The target was a putative adenylate kinase from a Thermoplasmatota archaeon.

Target sequence: MKIALTGTPGVGKTRVSKVLERRGYETLGLNEFIKDMGLRGDKDHNRKTFEVDTEHLKEVYHREKPDFDIVEGHLAHHLSISPTVVLRCAPSELEERMKNKGWDRDKIEENIEAEMLDAILIEALDLCEDVYEIDTTSKDPKEVASEVEDVIDGEVKKYEPGSIDWSEEFLSRQ

Starting binder sequence: MTKEEEVDELLARYPDANPRMKKKFRLILLAANGGELSPFSEDFWKKMARAMGIDEDEAEAIARA

The two are predicted to dock like this:
């Protein structure tokens, strides 16, 4: 079975993916795939990232048919893979994680806002059939990896989307 | 009519739109202070309006009120 692992940048997708890789899953880093396929567009100097045409990415991905168990990246929900797992994190903890990584203030603020507004979840719900949420707040990456394995195994009831909502935190910061 | 009432009347015309998307769209439009939004919020509400088929000009007019 193939799954997509997505979420706001900084939410811990790569750490969770590495745990799953050590448990025997084959993982595909979507940023590496984008780089290897020459799909990077203009650089976004404010975020120090590259622009990506997501429709073209989806076309190349389905044409190349890479062999893996888990694709991880903040654009992975654009690939129409079922199921898609959206990692979530409380905005205050996510902010601390990004500061500890040395991200600049504007990049931190933008990603925190995206998480509070459900940006990745809303995109995933619009693009994918089977979407699940996993809250990573105050959890070890090994615990989160086990919850991803629940979804891989079809144990999905407690991960149905809708229970994680940061609207009150968004309003308090306005 | 309050801005809240105007936004709610707008959204009531789109009963088939994704409820989660409508909730966040409402949140952004109400947070617009004199039409000022962060670059992210500005881009994101427009994406949501297009996805829901909401008239962007009408929504923008309410946000700037």
């Amino acid at each position: 079975m193939k799954i997509a692992l997505t979420g706001t940048p900084g939410v811990g997708k790569t750490r969770v993916s590495k745990v799953l890789e050590r448990r025997g899953y084959e993982t595909l880093g979507l940023n590496e795939f984008i780089k290897d396929m020459g799909l990077r567009g203009d650089k976004d100097h404010n975020r120090k990232t590259f622009e990506v045409d997501t429709e073209h990415l989806k076309e190349v991905y389905h044409r190349e048919k890479p062999d893996f168990d888990i694709v991880e990246g903040h654009l992975a929900h654009h690939l129409s893979i079922s199921p898609t797992v959206v990692l979530r994190c409380a905005p205050s903890e996510l902010e601390e994680r990004m500061k500890n990584k040395g991200w600049d203030r504007d990049k931190i603020e933008e990603n925190i806002e995206a998480e509070m507004l459900d940006a990745i979840l809303i995109e995933a719900l619009d693009l994918c059939e089977d979407v699940y949420e996993i809250d990573t707040t105050s959890k070890d990456p090994k615990e989160v990896a086990s919850e991803v394995e629940d979804v891989i195994d079809g144990e999905v009831k407690k991960y149905e989307p809708g229970s994680i909502d940061w609207s009150e935190e968004f309003l308090s910061r306005q | 009519m309050t801005k809240e009432e105007e936004v709610d009347e707008l959204l009531a015309r789109y009963p088939d739109a994704n409820p989660r998307m409508k909730k966040k769209f409402r949140l952004i439009l109400l947070a617009a202070n004199g039409g000022e939004l962060s670059p992210f919020s500005e881009d994101f509400w427009k994406k949501m309006a297009r996805a829901m088929g909401i008239d962007e000009d009408e929504a923008e007019a309410i946000a700037r009120a």

Every structure and outcome here was computed by a prediction model, and none was measured in a laboratory.

The first trial made the binder replacements M21→R/A63→L, and predicted affinity rose. M21, in the second helix, had rested against target I122. Arginine kept that contact and added a salt bridge to target D126, plausibly because its long stem can lie on a nonpolar surface while its charged tip reaches an acid. Binder N18 also gained a hydrogen bond to target D126, while binder F44 lost target I122. Position 63, in the fourth helix, had no steady contact either way, though its effect was not isolated. Both replacements entered the parent sequence, the running best on which trials were built.

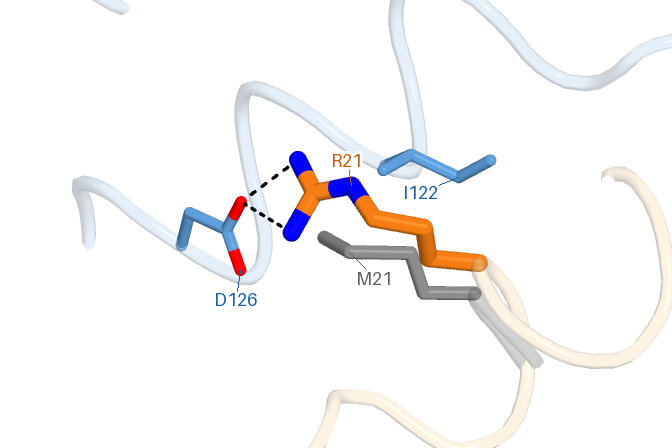
M21→R beside target I122 and D126, with the old side chain gray, the new one orange and target residues blue. The close-ups each come from a single predicted structure, whose polar contacts are dashed; the discussion ignores those that don't recur across predictions.

Trial 2, K23→R/E42→I, was inferior by the score and was dropped. K23, in the second helix, had formed a salt bridge with target D165, which arginine did not maintain despite its equal charge. Position 42, in the third helix, made no lasting contact before or after. The lost bridge was a possible cause, but the two replacements were not separated.

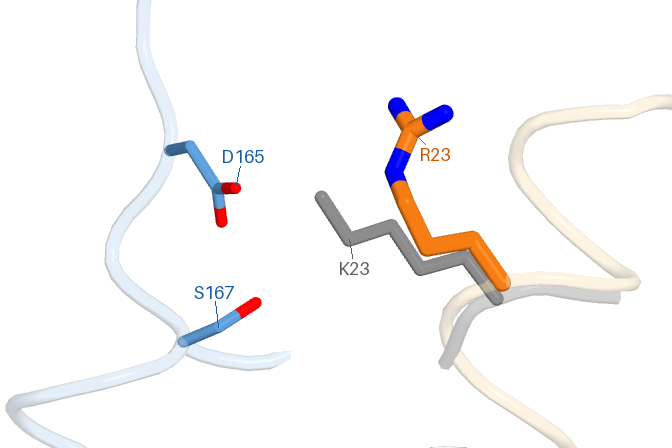
K23→R with target D165 and S167.

With L27→Y/F44→L in trial 3, predicted binding was far weaker, and the parent sequence stayed. L27, in the second helix, had nestled against target S167, F170 and L171, and F44, in the third, against target L117 and A119. The model could not place the variant with confidence, perhaps because two nonpolar contacts were reshaped at once.

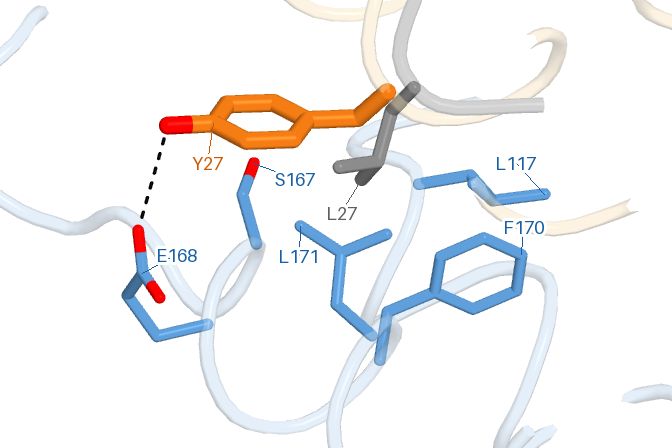
L27→Y among target S167, F170 and L171.

Trial 4 introduced N18→T/I28→V, which made the binder far less likely to bind, by the model. The loop residue N18 had hydrogen-bonded to target D126, and I28, in the second helix, had touched target L117. Both replacements shortened the side chain's reach, but no reliable pose emerged to show whether that mattered. Neither was kept.

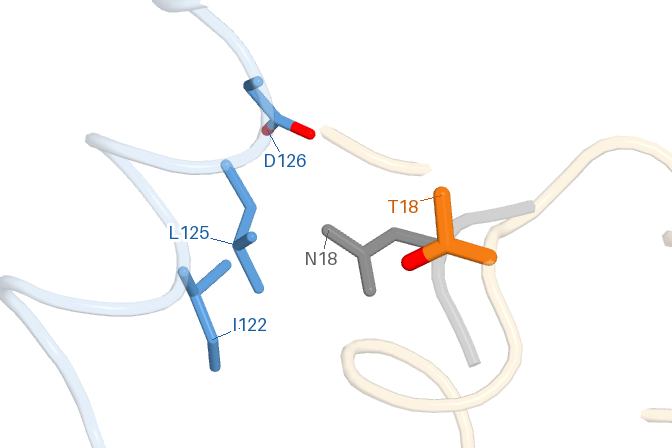
N18→T laid onto the parent's pose, near target I122, L125 and D126.

Predicted affinity fell steeply with K24→E/A31→M in trial 5. From the second helix, K24 had bridged to target D118 and D165, hydrogen-bonded to target S167 and the M116 backbone, and lain along target L117, D118 and I122. Binder A31, in the same helix, had only grazed target F170 and Q174. Glutamate between two aspartates would be expected to repel them, although the uncertain pose and second replacement left this unproven. The pair was discarded.

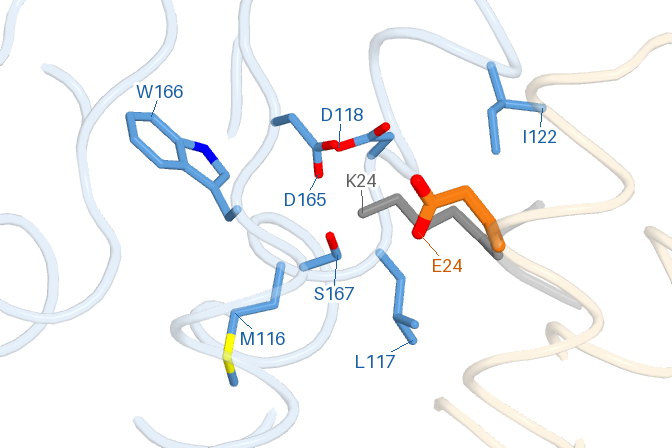
K24→E with target M116, D118, D165 and S167.

Trial 6 tested S38→N alone, and it was far inferior by the score. This loop serine had formed a hydrogen bond with target E113. Asparagine can also donate such bonds, but its larger amide may have fitted poorly where a small hydroxyl had sat. The variant had no dependable placement and was set aside.

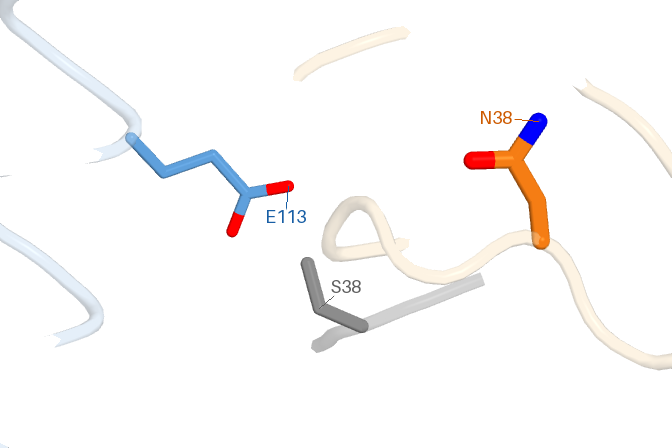
S38→N laid onto the parent's pose, next to target E113.

In trial 7, R21→E/F40→Q gave much weaker predicted binding and was rejected. Binder R21 had touched target I122 and paired with D126, so glutamate put an acid where a base had been. F40, in the third helix, had spread its ring over target E110, E113, A114 and L117. Charge repulsion and lost aromatic packing were both plausible, but the model settled on no trustworthy arrangement.

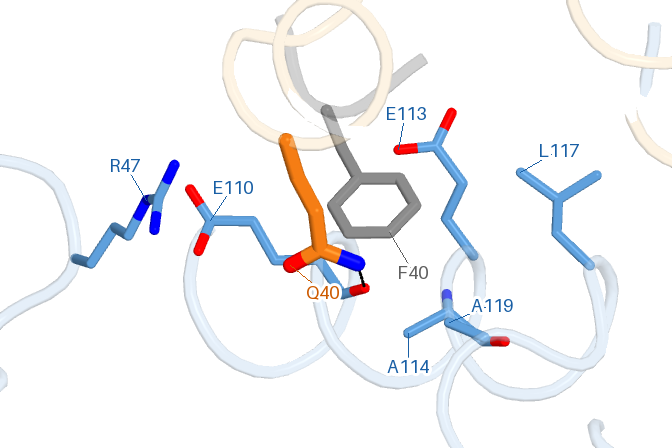
F40→Q with target E110, E113, A114 and L117.

Trial 8, F40→Y/F44→E, sharply lowered predicted affinity. It added a hydroxyl to the binder's ring at 40 and put a charge where F44 had met nonpolar target L117 and A119. Burying a carboxylate is generally costly, though without a reliable pose the blame could not be divided. The parent sequence was retained.

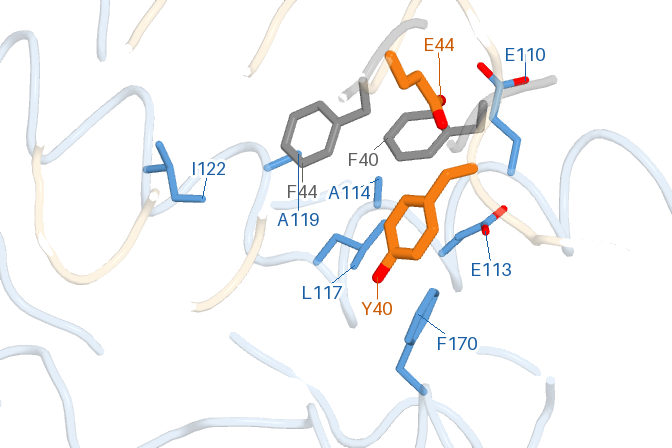
F40→Y/F44→E laid onto the parent's pose, near target E113, A114, L117 and A119.

F40→T/F44→Y, in trial 9, left the binder much less likely to bind, by the model, and was not kept. Threonine touched only target E113, giving up E110, A114 and L117. Tyrosine held on to target L117 and A119 and added A114, while binder N18 lost its bond to target D126. The added contact at 44 apparently could not offset these losses.

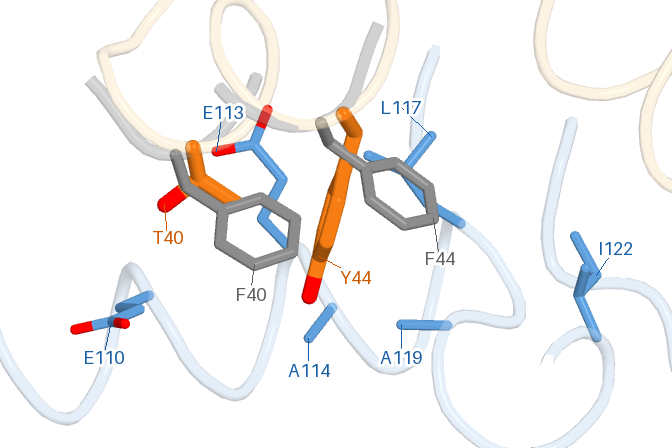
F40→T/F44→Y with target E110, E113, A114, L117 and A119.

Trial 10 made K24→N/D43→N, and predicted binding weakened. N24 still touched target L117 and I122 and hydrogen-bonded to D118 and the L117 backbone, but lysine's salt bridges and its bonds to target M116 and S167 were gone. Binder K23 picked up a bridge to target D118, binder N18 lost target D126, and position 43, in the third helix, remained without steady contact. Together with trial 5, this suggested a preference for a long, positive side chain at 24. Both replacements were dropped.

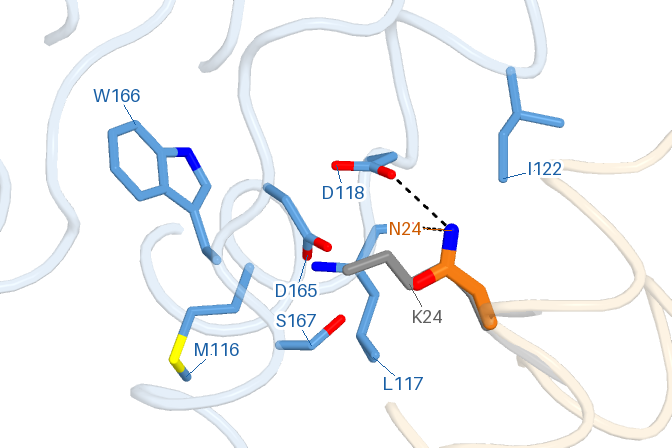
K24→N with target L117, D118, I122 and D165.

The replacements of trial 11, S38→A/S41→N, proved far inferior by the score and were abandoned. Binder S38 and S41, the latter in the third helix, had both hydrogen-bonded to target E113. Removing one hydroxyl and swapping the other for a bulkier amide may have disrupted that arrangement, but the predicted pose was too uncertain to tell.

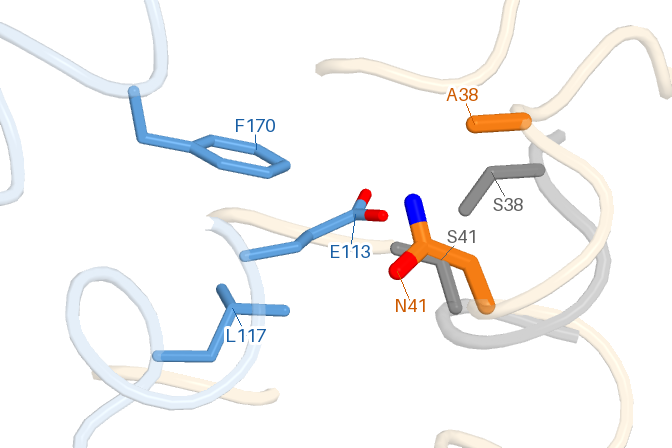
S38→A/S41→N laid onto the parent's pose, near target E113, L117 and F170.

In trial 12, F40→E alone caused a large fall in predicted affinity. The model no longer placed the binder confidently. Glutamate removed the ring that had covered target A114 and L117 and presumably brought negative charge close to target E110 and E113. F40 stayed in the parent sequence.

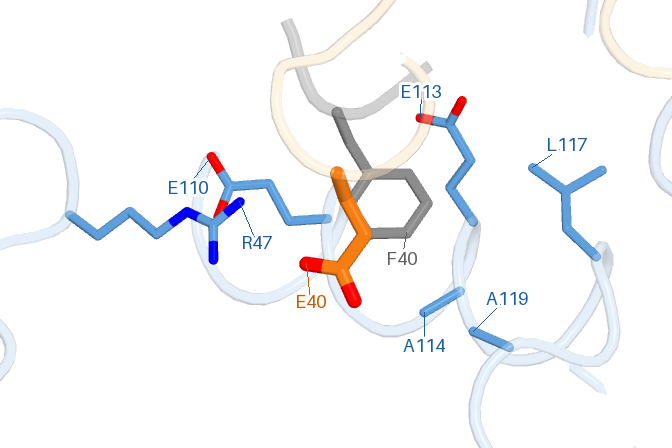
F40→E facing target E110, E113, A114 and L117.

Trial 13 tested N18→Q, and predicted binding was stronger. Longer by one methylene, glutamine preserved the hydrogen bond to target D126, added another to the backbone of target I122, and lay against I122 and L125. Extra reach from this loop probably explained the gain, consistent with the poor showing of the variant carrying the shorter threonine. Q18 joined the parent sequence.

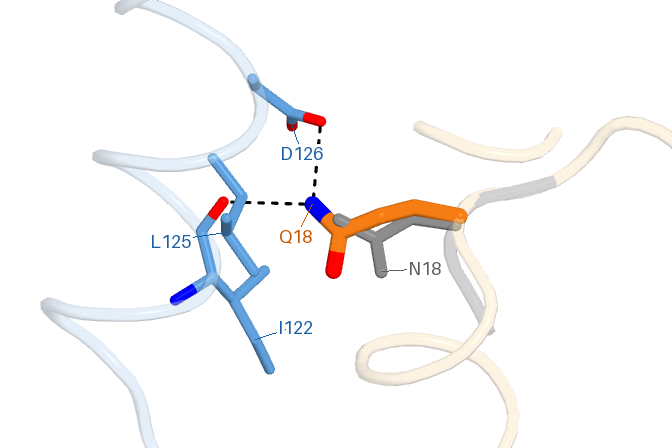
N18→Q with target I122, L125 and D126.

S41→A/M48→Q, in trial 14, was superior by the score, and both third-helix replacements were carried forward. Alanine gave up the hydrogen bond to target E113 and merely brushed it. Position 48 had only marginal contact with target I122 before and after, while binder F44 regained its contact there. These contacts did not clearly explain the gain, but they showed that the hydroxyl at 41 was dispensable in this setting.

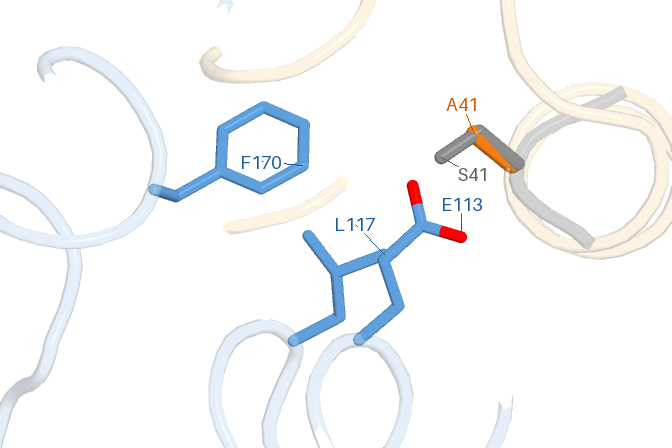
S41→A near target E113, L117 and F170.

Trial 15 introduced I28→W, and predicted affinity fell a long way. In the current parent sequence, I28 touched both target L117 and F170, whereas tryptophan met only L117. Binder F40 lost target L117 and binder F44 lost target I122, suggesting that the bulky ring disturbed neighboring packing. A new salt bridge from binder K47 to target E123 did not compensate, and I28 was kept.

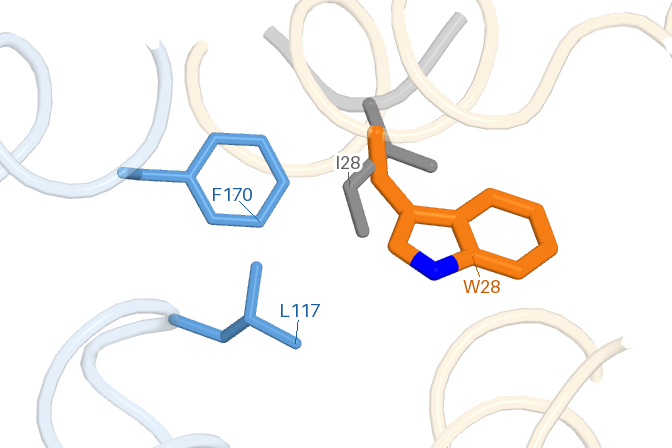
I28→W with target L117 and F170.

With F44→L in trial 16, the binder was less likely to bind, by the model. Leucine retained target L117 but not A119 or I122, and binder F40 also lost target L117. The broader phenylalanine seemed better able to span this nonpolar patch, and it remained.

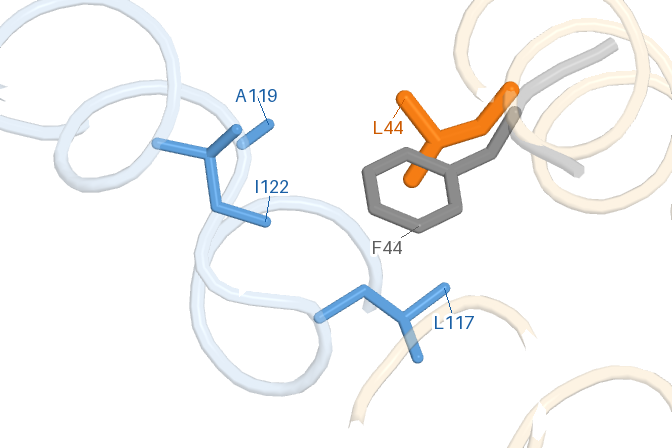
F44→L with target L117, A119 and I122.

Trial 17, I28→L, left predicted affinity about unchanged. Leucine kept target F170 and lost L117, so a nonpolar side chain of the same size appeared acceptable despite different branching. With no clear gain, the parent sequence kept isoleucine.

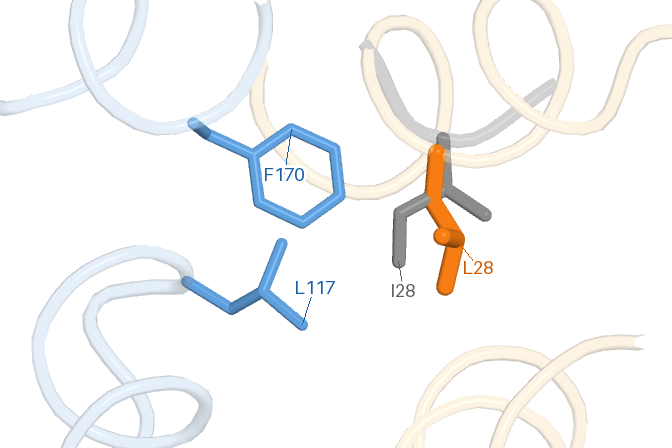
I28→L with target L117 and F170.

In trial 18, L27→Y on its own gave weaker predicted binding and was discarded. Tyrosine stayed against target S167 but lost F170 and L171, the hydrophobic partners of leucine. Its longer, rigid ring probably suited that surface less well. Each replacement from trial 3 had thus also been unfavorable alone, albeit in a later parent sequence.

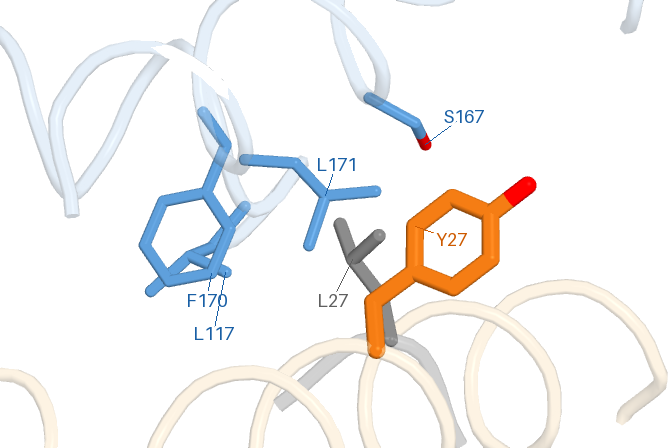
L27→Y beside target L117, S167, F170 and L171.

Trial 19 combined K23→H/Q48→Y and was inferior by the score. Histidine exchanged the salt bridge to target D165 for hydrogen bonds to D165 and S167. Tyrosine leaned on target I122 and bonded to the L117 backbone. Binder F44 gained target A114 but lost I122, binder F40 lost target L117, and binder K47 bridged to target E123. The lost charge pairing and shifted packing may have outweighed the additions, and neither replacement was adopted.

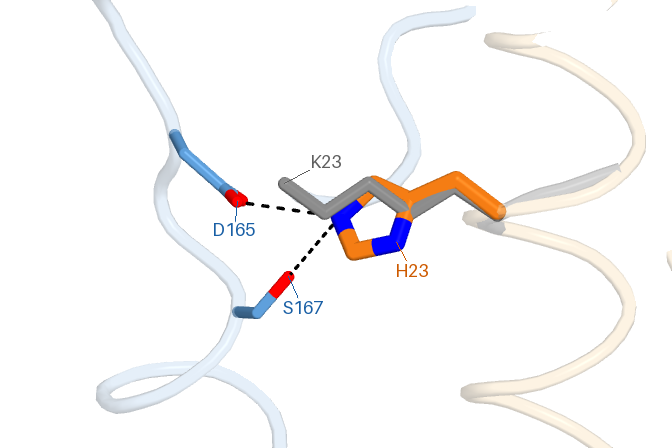
K23→H with target D165 and S167.

The best design was the parent sequence established in trial 14, carrying N18→Q/M21→R/S41→A/M48→Q/A63→L. It was far superior to the start by the score, and its interface was predicted with confidence.

Final binder sequence: MTKEEEVDELLARYPDAQPRRKKKFRLILLAANGGELSPFAEDFWKKQARAMGIDEDEAEAILRA

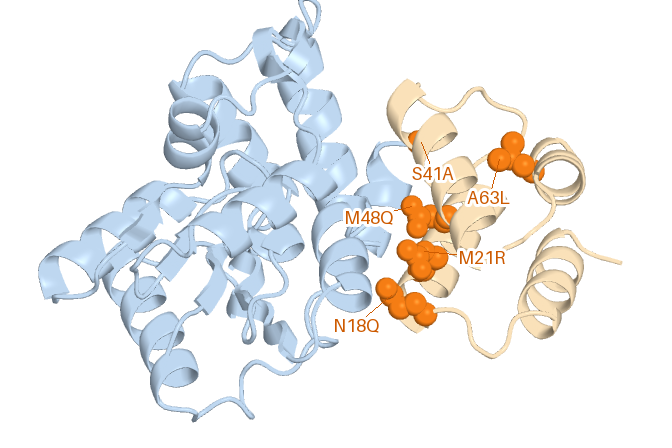
The final complex, with the target pale blue, the binder pale orange and side chains that differ from the start as orange spheres.

Overall, the predictions favored a binder that covered the target's nonpolar surface around L117, I122 and F170 and met the surrounding acids with positive charges or hydrogen bond donors. On the polar side, that meant lysine at binder position 24 for target D118 and D165, lysine at 23 for D165, arginine at 21 and glutamine at 18 for I122 and D126, and a small serine at 38 for E113. Binder R20 also bridged to target D118, despite lying near the like-charged target R88, but was never varied.

For packing, the model preferred phenylalanines at binder positions 40 and 44, leucine at 27, and isoleucine or leucine at 28, with alanine acceptable at 41. It disfavored the aromatic rings tried at 27 and 28, asparagine at 38, glutamate at 40 and leucine at 44. Variants with acids at 21, 24 or 44, or without lysine at 23, also had weaker predicted binding, although that evidence came only from paired replacements.